# Shaping a nanobody interface against a response regulator receiver protein

The target, a response regulator receiver protein from the Parcubacteria group: MRIVIVEDEIALVKVLGEKFKREGFDVSVATNGEDAVRVIRSQEPDLVLLDLILPKKDGFAVLSELAGKKATIPVVVLSNLGQAEDERKAKELGAVDYLVKTQHPINEVVEKVRGHLMSRSK

The starting nanobody: EVQLVESGGGLVQPGGSLTLSCAASGFTFRIYVMAWYRQAPGKKRELVAAIYSDGSTYYMDSVKGRFTISRDNAKNSVYLQMNSLRAEDTAVYYCARLDYGGNGEGSWGQGTLVTVSS

This is the structural model for those sequences.
């Protein structure tokens, strides 16, 4: 299975990406919002893990753009934004889950992603 | 409240060794990825090494084979053994819980200075 991680913090990309690779995923990375849309289209991932705070194009704009393209790819938001309004907006734009970074250790993020992939592959 | 206290830094000659320690409190230590970062003067803070909850490790390329990260879940502590030290390793070293939102917003300790100089 292939995932795209959209995150601009290099340390998190490395550690989270390595964890997913050890769990058997093919991992591609975009470090800003403009690259995210391009990478997602070229890689055709099974899931996108998306941070909302990004350079060049924010994650809400990325999410909105993916929704407008007949996106069947699940998007899980992983973000510092912990307000209910942010979560509601992300889900209205098509996110299948919303994970606040400070509430979820990396192992838990991996398990939630796996759960979304298993439910869709059936 | 998350608290992270680094110690063990100092002045060392090139080729020397140091062990850094970090005491952690205020959270369930054993389930989080713990990490060491460093910041040299005028540079951005960068990840040096990380240790996952299962004990597996990650290292930046420039420190592989020279640095070893370890953890003691009973003592809520993480360590960095630094061998074959070089001038470019000179930096303030920071312990961190790698939880995405906490790394940049107050999860940092005061750091411990490592100076590698003849």
């Amino acid at each position: 299975m292939r995932i795209v991680i959209v995150e601009d913090e290099i340390a998190l990309v490395k550690v989270l990406g390595e964890k997913f690779k050890r769990e058997g995923f093919d991992v591609s990375v975009a470090t800003n919002g403009e690259d995210a849309v391009r990478v997602i289209r070229s890689q055709e991932p099974d899931l996108v893990l998306l941070d909302l705070i990004l350079p060049k194009k924010d994650g809400f704009a990325v999410l909105s753009e993916l929704a407008g393209k007949k996106a069947t790819i699940p998007v899980v938001v992983l973000s510092n934004l912990g307000q209910a309004e942010d979560e509601r907006k992300a889900k209205e734009l098509g996110a299948v889950d919303y994970l606040v970074k400070t509430q979820h250790p990396i192992n838990e993020v991996v398990e939630k992603v796996r759960g979304h992939l298993m439910s869709r592959s059936k | 409240e998350v608290q992270l206290v680094e110690s063990g830094g100092g002045l060392v000659q090139p080729g020397g060794s140091l062990t850094l320690s970090c005491a952690a409190s205020g959270f369930t230590f054993r389930i989080y990825v713990m990490a060491w970062y460093r910041q040299a003067p005028g540079k951005k803070r960068e990840l040096v090494a990380a240790i996952y909850s299962d004990g597996s490790t990650y290292y930046m390329d420039s420190v592989k084979g020279r640095f070893t990260i370890s953890r003691d879940n009973a003592k809520n502590s993480v360590y960095l053994q630094m061998n074959s030290l070089r001038a470019e390793d000179t930096a303030v070293y920071y312990c961190a819980r790698l939880d995405y939102g906490g790394n940049g917003e107050g999860s940092w300790g005061q750091g411990t200075l490592v100076t590698v100089s003849s």

The site is mostly helical. One stretch of the target presents hydrophobic A11, L12 and V15 among charged K14, E18, K19 and R22, and another runs from K101 to N107, including P105 and I106. The nanobody's framework and CDR2 cover much of the first, CDR1 meets the second, and CDR3 reaches both.

Residues are numbered sequentially along each chain, without an antibody numbering scheme. All structures and binding effects here are computed, not measured in a laboratory.

## CDR1, CDR3 and the aromatic ring at binder position 52

The first round combines I31F in CDR1 with G101Y in CDR3, and I31F/G101Y is predicted to bind worse. Beforehand, binder I31 rests on target P105, and binder G101 grazes target N80 and K101. The variant cannot be placed reliably, so crowding by either new ring is only a possible explanation.

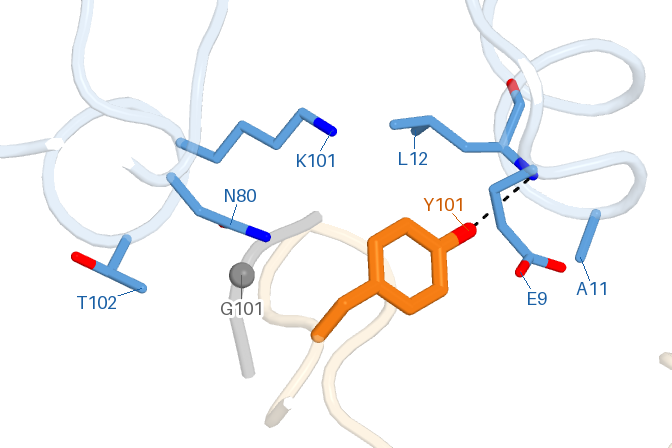
G101Y near target N80, K101 and T102, with the old side chain gray, the new one orange and target residues blue. Each close-up shows one of several predicted models, with close polar atoms joined by dashes; only those that persist from model to model count as bonds in the text.

N103G, in CDR3, leaves computed binding about unchanged. The asparagine only brushes target E9, and glycine makes no lasting contact, so there seems little to lose. The starting nanobody remains the best design so far.

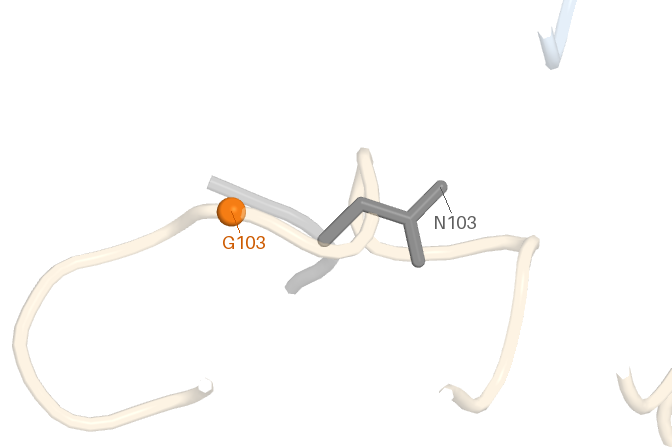
N103G, with the old binder overlaid on the new pose.

Y52F/N103D is predicted to be tolerated, with no real gain, and is not kept. In CDR2, binder Y52 lies against target V15 and K19 and hydrogen-bonds to the V15 backbone. Phenylalanine, lacking the hydroxyl, loses that bond but keeps the packing and adds target I106. Binder D103 finds no steady partner.

The pose also shifts: binder I31 trades target P105 for a backbone hydrogen bond to target N107, binder S56 switches from target R22 to K19, and binder Y58 gains target V15. These exchanges may roughly cancel.

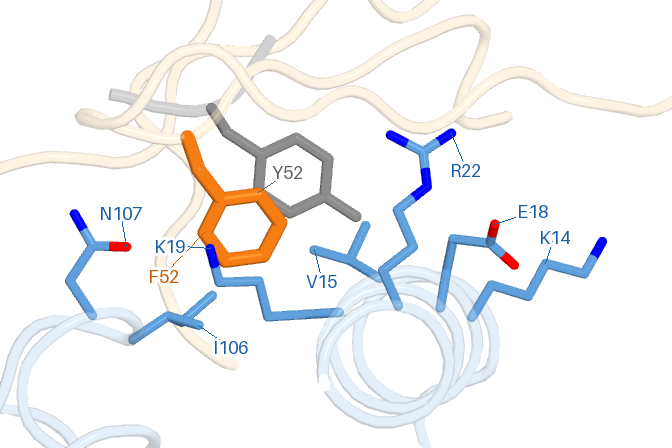
Y52F among target V15, K19, R22 and I106.

With N103W, predicted affinity decreases. The light touch on target E9 gives way to a complex too uncertain to interpret. Since glycine and aspartate appear in tolerated variants, the bulk of tryptophan is a plausible cause.

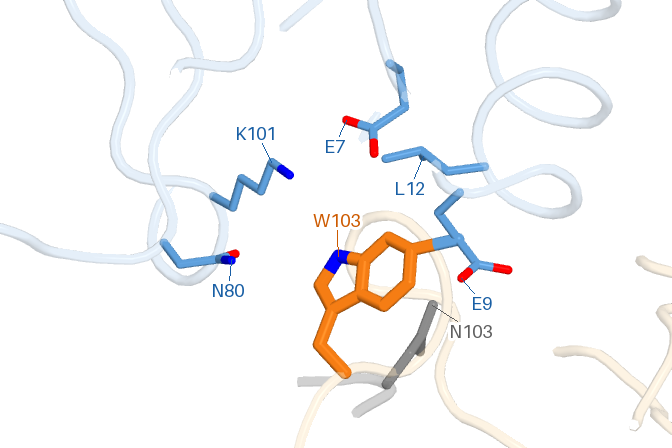
N103W near target E9, L12 and N80.

Y52W is disfavored by the calculation. Tryptophan is aromatic, but it is larger than tyrosine and lacks the hydroxyl that can reach the target V15 backbone. No dependable pose emerges, though the contrast with phenylalanine suggests a space sized for a single ring.

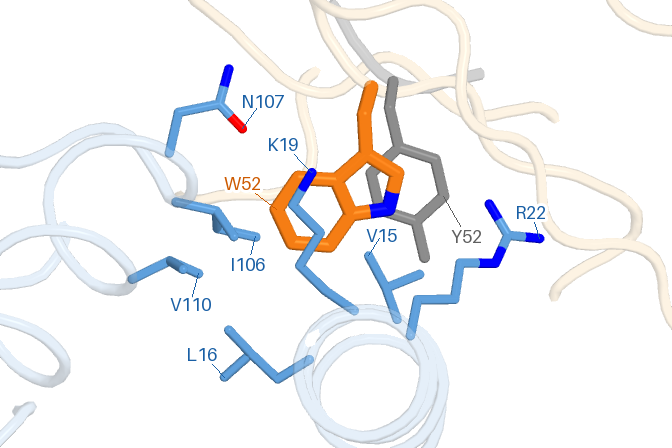
Y52W beside target V15, K19 and I106.

## CDR3 and the hydrophobic patch

L98M/D99E changes two neighbors in CDR3, and computed binding goes up. Binder L98 touches only target V15, whereas the longer, flexible methionine reaches A11, L12, V15 and I106. Binder D99 skims target K101 and T102, whereas glutamate, one carbon longer, lies against P105 and I106 and hydrogen-bonds to the I106 backbone.

Binder Y100 loses its packing against target K101, but the added reach appears to outweigh this. Neither substitution can be credited alone, and both are carried forward in the best design so far.

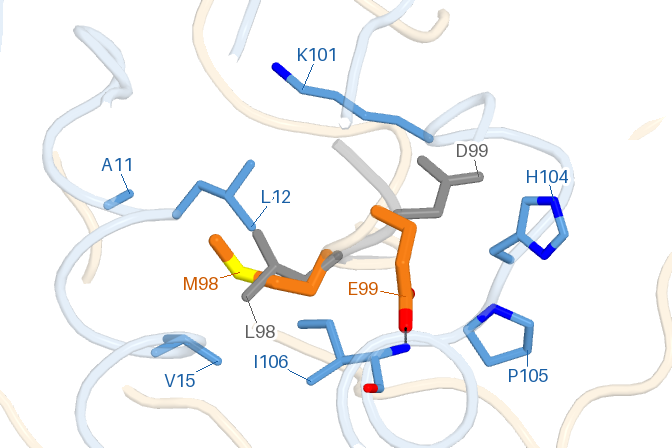
L98M/D99E with target A11, L12, V15, P105 and I106.

## Aromatic contacts across the three loops

Y58D, in CDR2, sends computed binding sharply down. In the best design so far, binder Y58 lies along target K14 and E18, whose side chains offer a ring some hydrocarbon surface despite their charged tips. The variant has no trustworthy pose, but aspartate would remove that cover and could repel target E18.

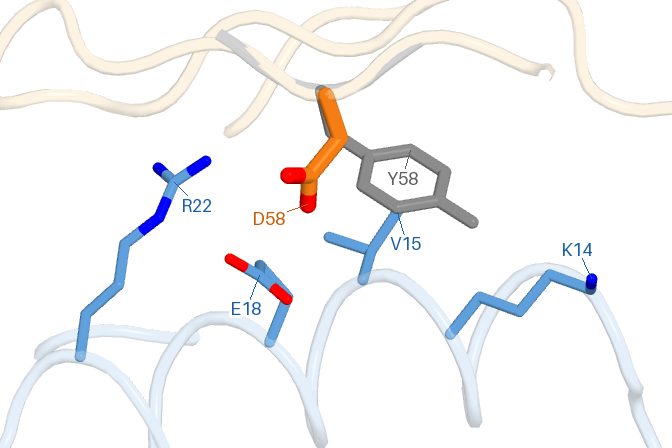
Y58D overlaid on the earlier design's pose, near target K14 and E18.

Predicted affinity decreases with Y32L in CDR1. Binder Y32 sits against target P105, a common pairing of an aromatic face with a proline ring. Leucine holds no stable contact there, and binder M98 also loses target I106, suggesting that the effect spreads to CDR3.

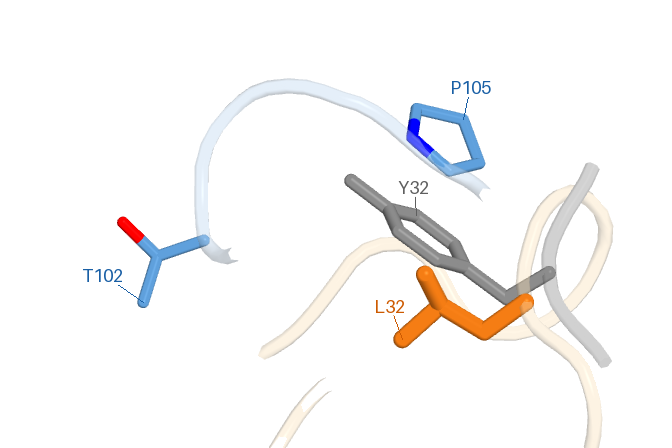
Y32L near target T102 and P105.

I31N/Y100F is predicted to bind worse. At binder position 31, polar asparagine hardly reaches target P105, which isoleucine covers. Binder Y100 at this stage contacts target T102 and hydrogen-bonds to its backbone, while phenylalanine settles instead among target L12, L16, L78, K101 and V109.

Meanwhile binder E99 loses its packing on target P105 and I106 and its hydrogen bond. New hydrophobic contacts may thus come at a neighbor's expense, although this round cannot separate the two substitutions.

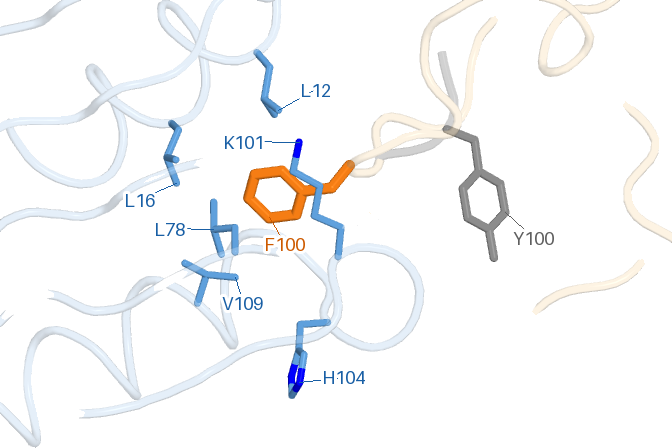
Y100F near target L12, L16, L78 and V109, with the old binder overlaid on the new pose.

Y52R/E105R is predicted to be severely damaging. Binder E105, in CDR3, has no regular target partner, while binder Y52 supplies both packing and a hydrogen bond. Arginine at 52 would remove the ring and bring positive charge near target K19. That makes it the likelier cause, but there is no reliable pose to confirm it.

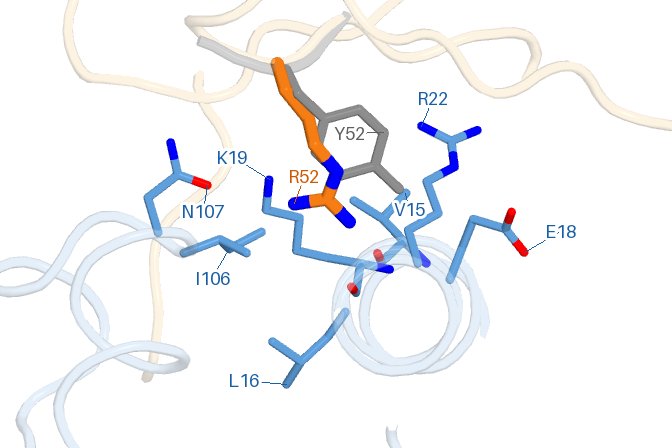
Y52R superposed on the earlier design's pose, beside target V15, K19 and R22.

Y52R/Y100N is strongly disfavored as well. It replaces the tyrosines that bond to the backbones of target V15 and T102, and the binder's placement is again unresolved. Two large losses sharing Y52R cast suspicion on it, without isolating it.

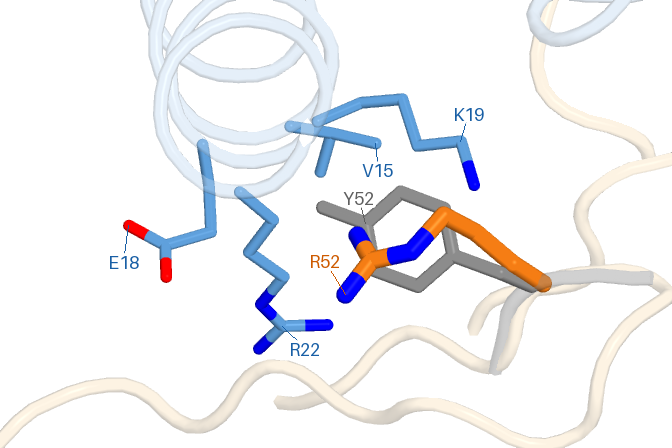
Y52R set onto the earlier design's pose, with target V15, E18, K19 and R22.

For Y58W/M98L, predicted affinity decreases steeply. Tryptophan at binder position 58 keeps target K14 but loses E18. Restoring leucine at binder position 98 keeps target V15 but gives up A11, L12 and I106. Both positions cover less of the target, so both may contribute.

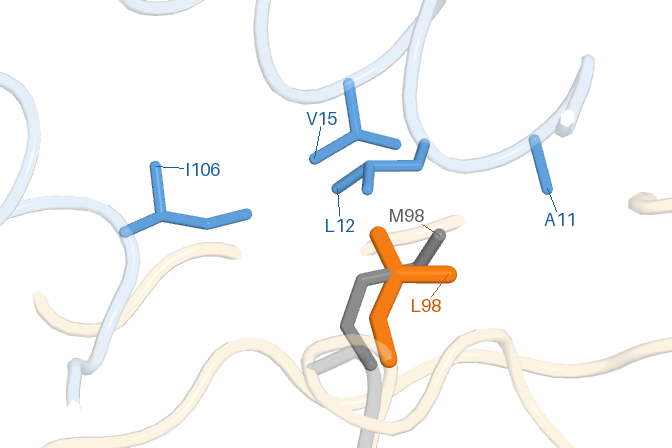
M98L facing target A11, L12, V15 and I106.

## CDR2 along the charged helix

T57A, in CDR2, is predicted to be advantageous and joins L98M/D99E in the best design so far. Binder position 57 hydrogen-bonds to target R22 through its backbone, so alanine preserves the bond. Elsewhere, binder A50 gains target V15 and binder framework residue M60 gains target K14, while binder M98 loses target I106. The smaller side chain may let this face settle closer to the helix.

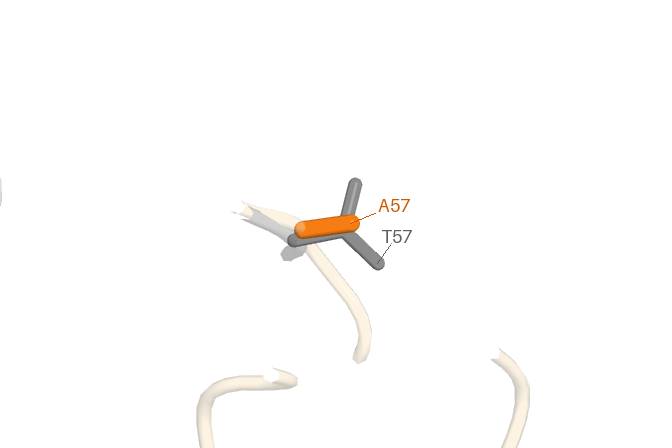
Close-up of T57A in the binder.

Y58K is predicted to bind far worse. It removes the ring lying on target K14 and E18, and no credible pose results. Lysine might in principle pair with target E18, but with both charges now disfavored at binder position 58, lost tyrosine packing is a simpler explanation than the sign of the charge.

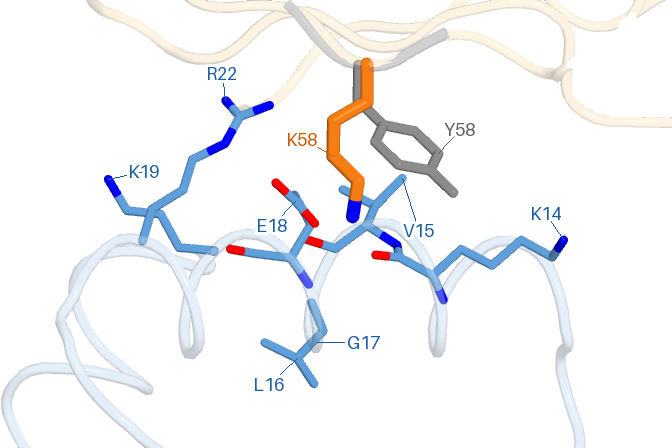
Y58K overlaid on the earlier design's pose, near target K14, V15 and E18.

## Binder positions 100 and 57

With Y100F alone, computed binding goes down. In the best design so far, binder Y100 only grazes target T102, whereas phenylalanine nestles among target L12, L78, K101, I106 and V109. The contacts do not explain the loss, a reminder that more packing need not mean better predicted binding.

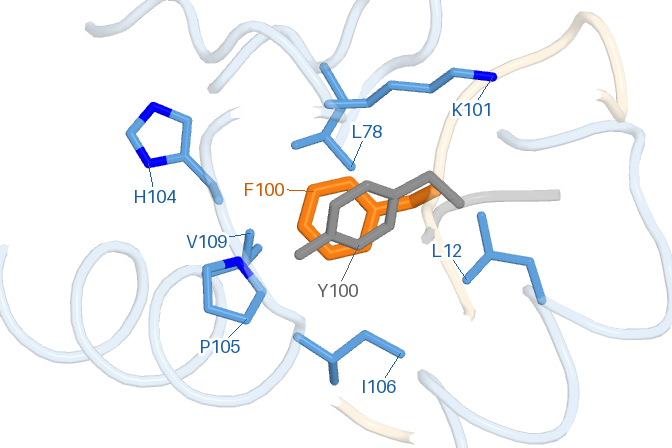
Y100F among target L12, L78, K101, I106 and V109.

The calculation disfavors A57Y. The backbone bond to target R22 survives, but binder A50 loses target V15 and binder M60 loses target K14. These are the very contacts that arrive with alanine, which supports the inference that a small residue at 57 helps its neighbors approach.

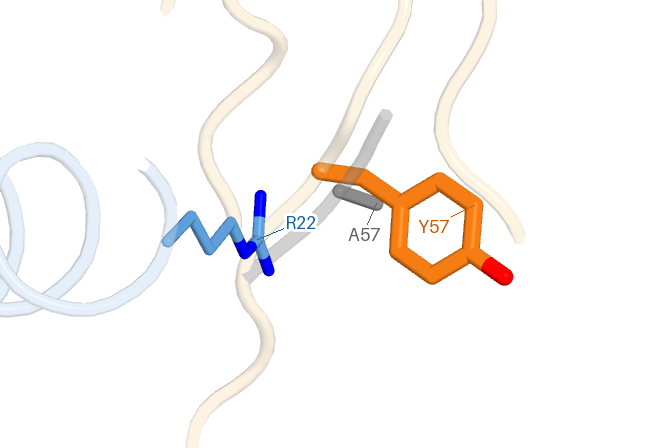
A57Y beside target R22.

With Y100D, predicted affinity increases, and the substitution is kept. Aspartate, like the tyrosine it replaces, makes only glancing contact with target T102, but binder M98 regains target I106. The benefit may be indirect, with a short polar side chain leaving the rest of CDR3 free to fit. No salt bridge to target K101 appears.

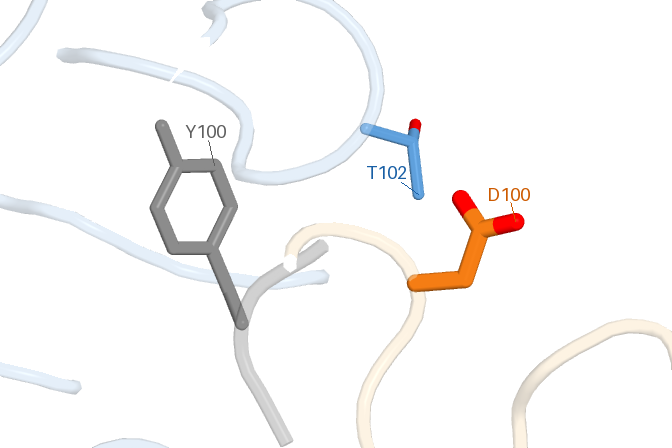
Y100D near target T102, with the old binder overlaid on the new pose.

## The whole interface

The best design overall carries T57A/L98M/D99E/Y100D. It is predicted to bind far better than the start, and its interface is modelled with confidence.

Its sequence: EVQLVESGGGLVQPGGSLTLSCAASGFTFRIYVMAWYRQAPGKKRELVAAIYSDGSAYYMDSVKGRFTISRDNAKNSVYLQMNSLRAEDTAVYYCARMEDGGNGEGSWGQGTLVTVSS

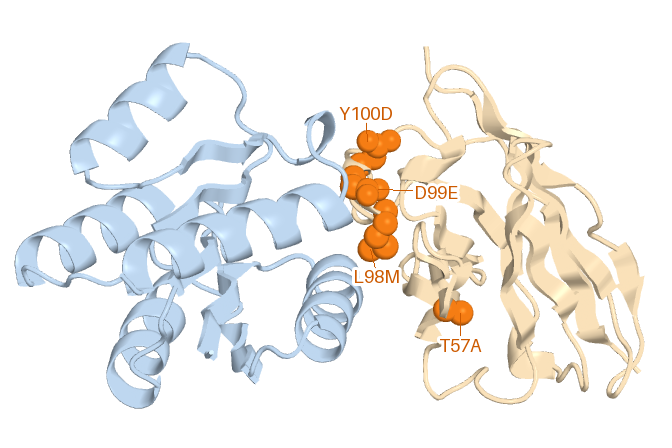
The final complex, with the target pale blue, the binder pale orange and side chains that differ from the start as orange spheres.

The predictions favor a binder that spans the target's hydrophobic patch from CDR3. Flexible M98 covers target A11, L12, V15 and I106, and its companion E99 reaches target P105 and the I106 backbone. Around them, nonpolar and aromatic side chains complete the cover: binder I31 and Y32 on target P105, binder V33 on target I106, and binder Y37 and L47 on target A11.

Along the charged helix, the predictions favor single aromatic rings at binder positions 52 and 58, with tyrosine at both, though phenylalanine appears tolerable at 52. A small residue suits binder position 57, whose backbone does the bonding. Polar links persist in the final model, although no round substitutes them: binder S53 to target N107, binder S56 to target R22, and a salt bridge from binder D54 to target K19.

On the binder, the calculations argue against charge or tryptophan at 52 and 58, though some of that evidence comes from paired substitutions. They also disfavor bulky rings at 57 and 103 and leucine at 32. At 100 they prefer short, polar aspartate to either ring, even a phenylalanine that touches much more of the target.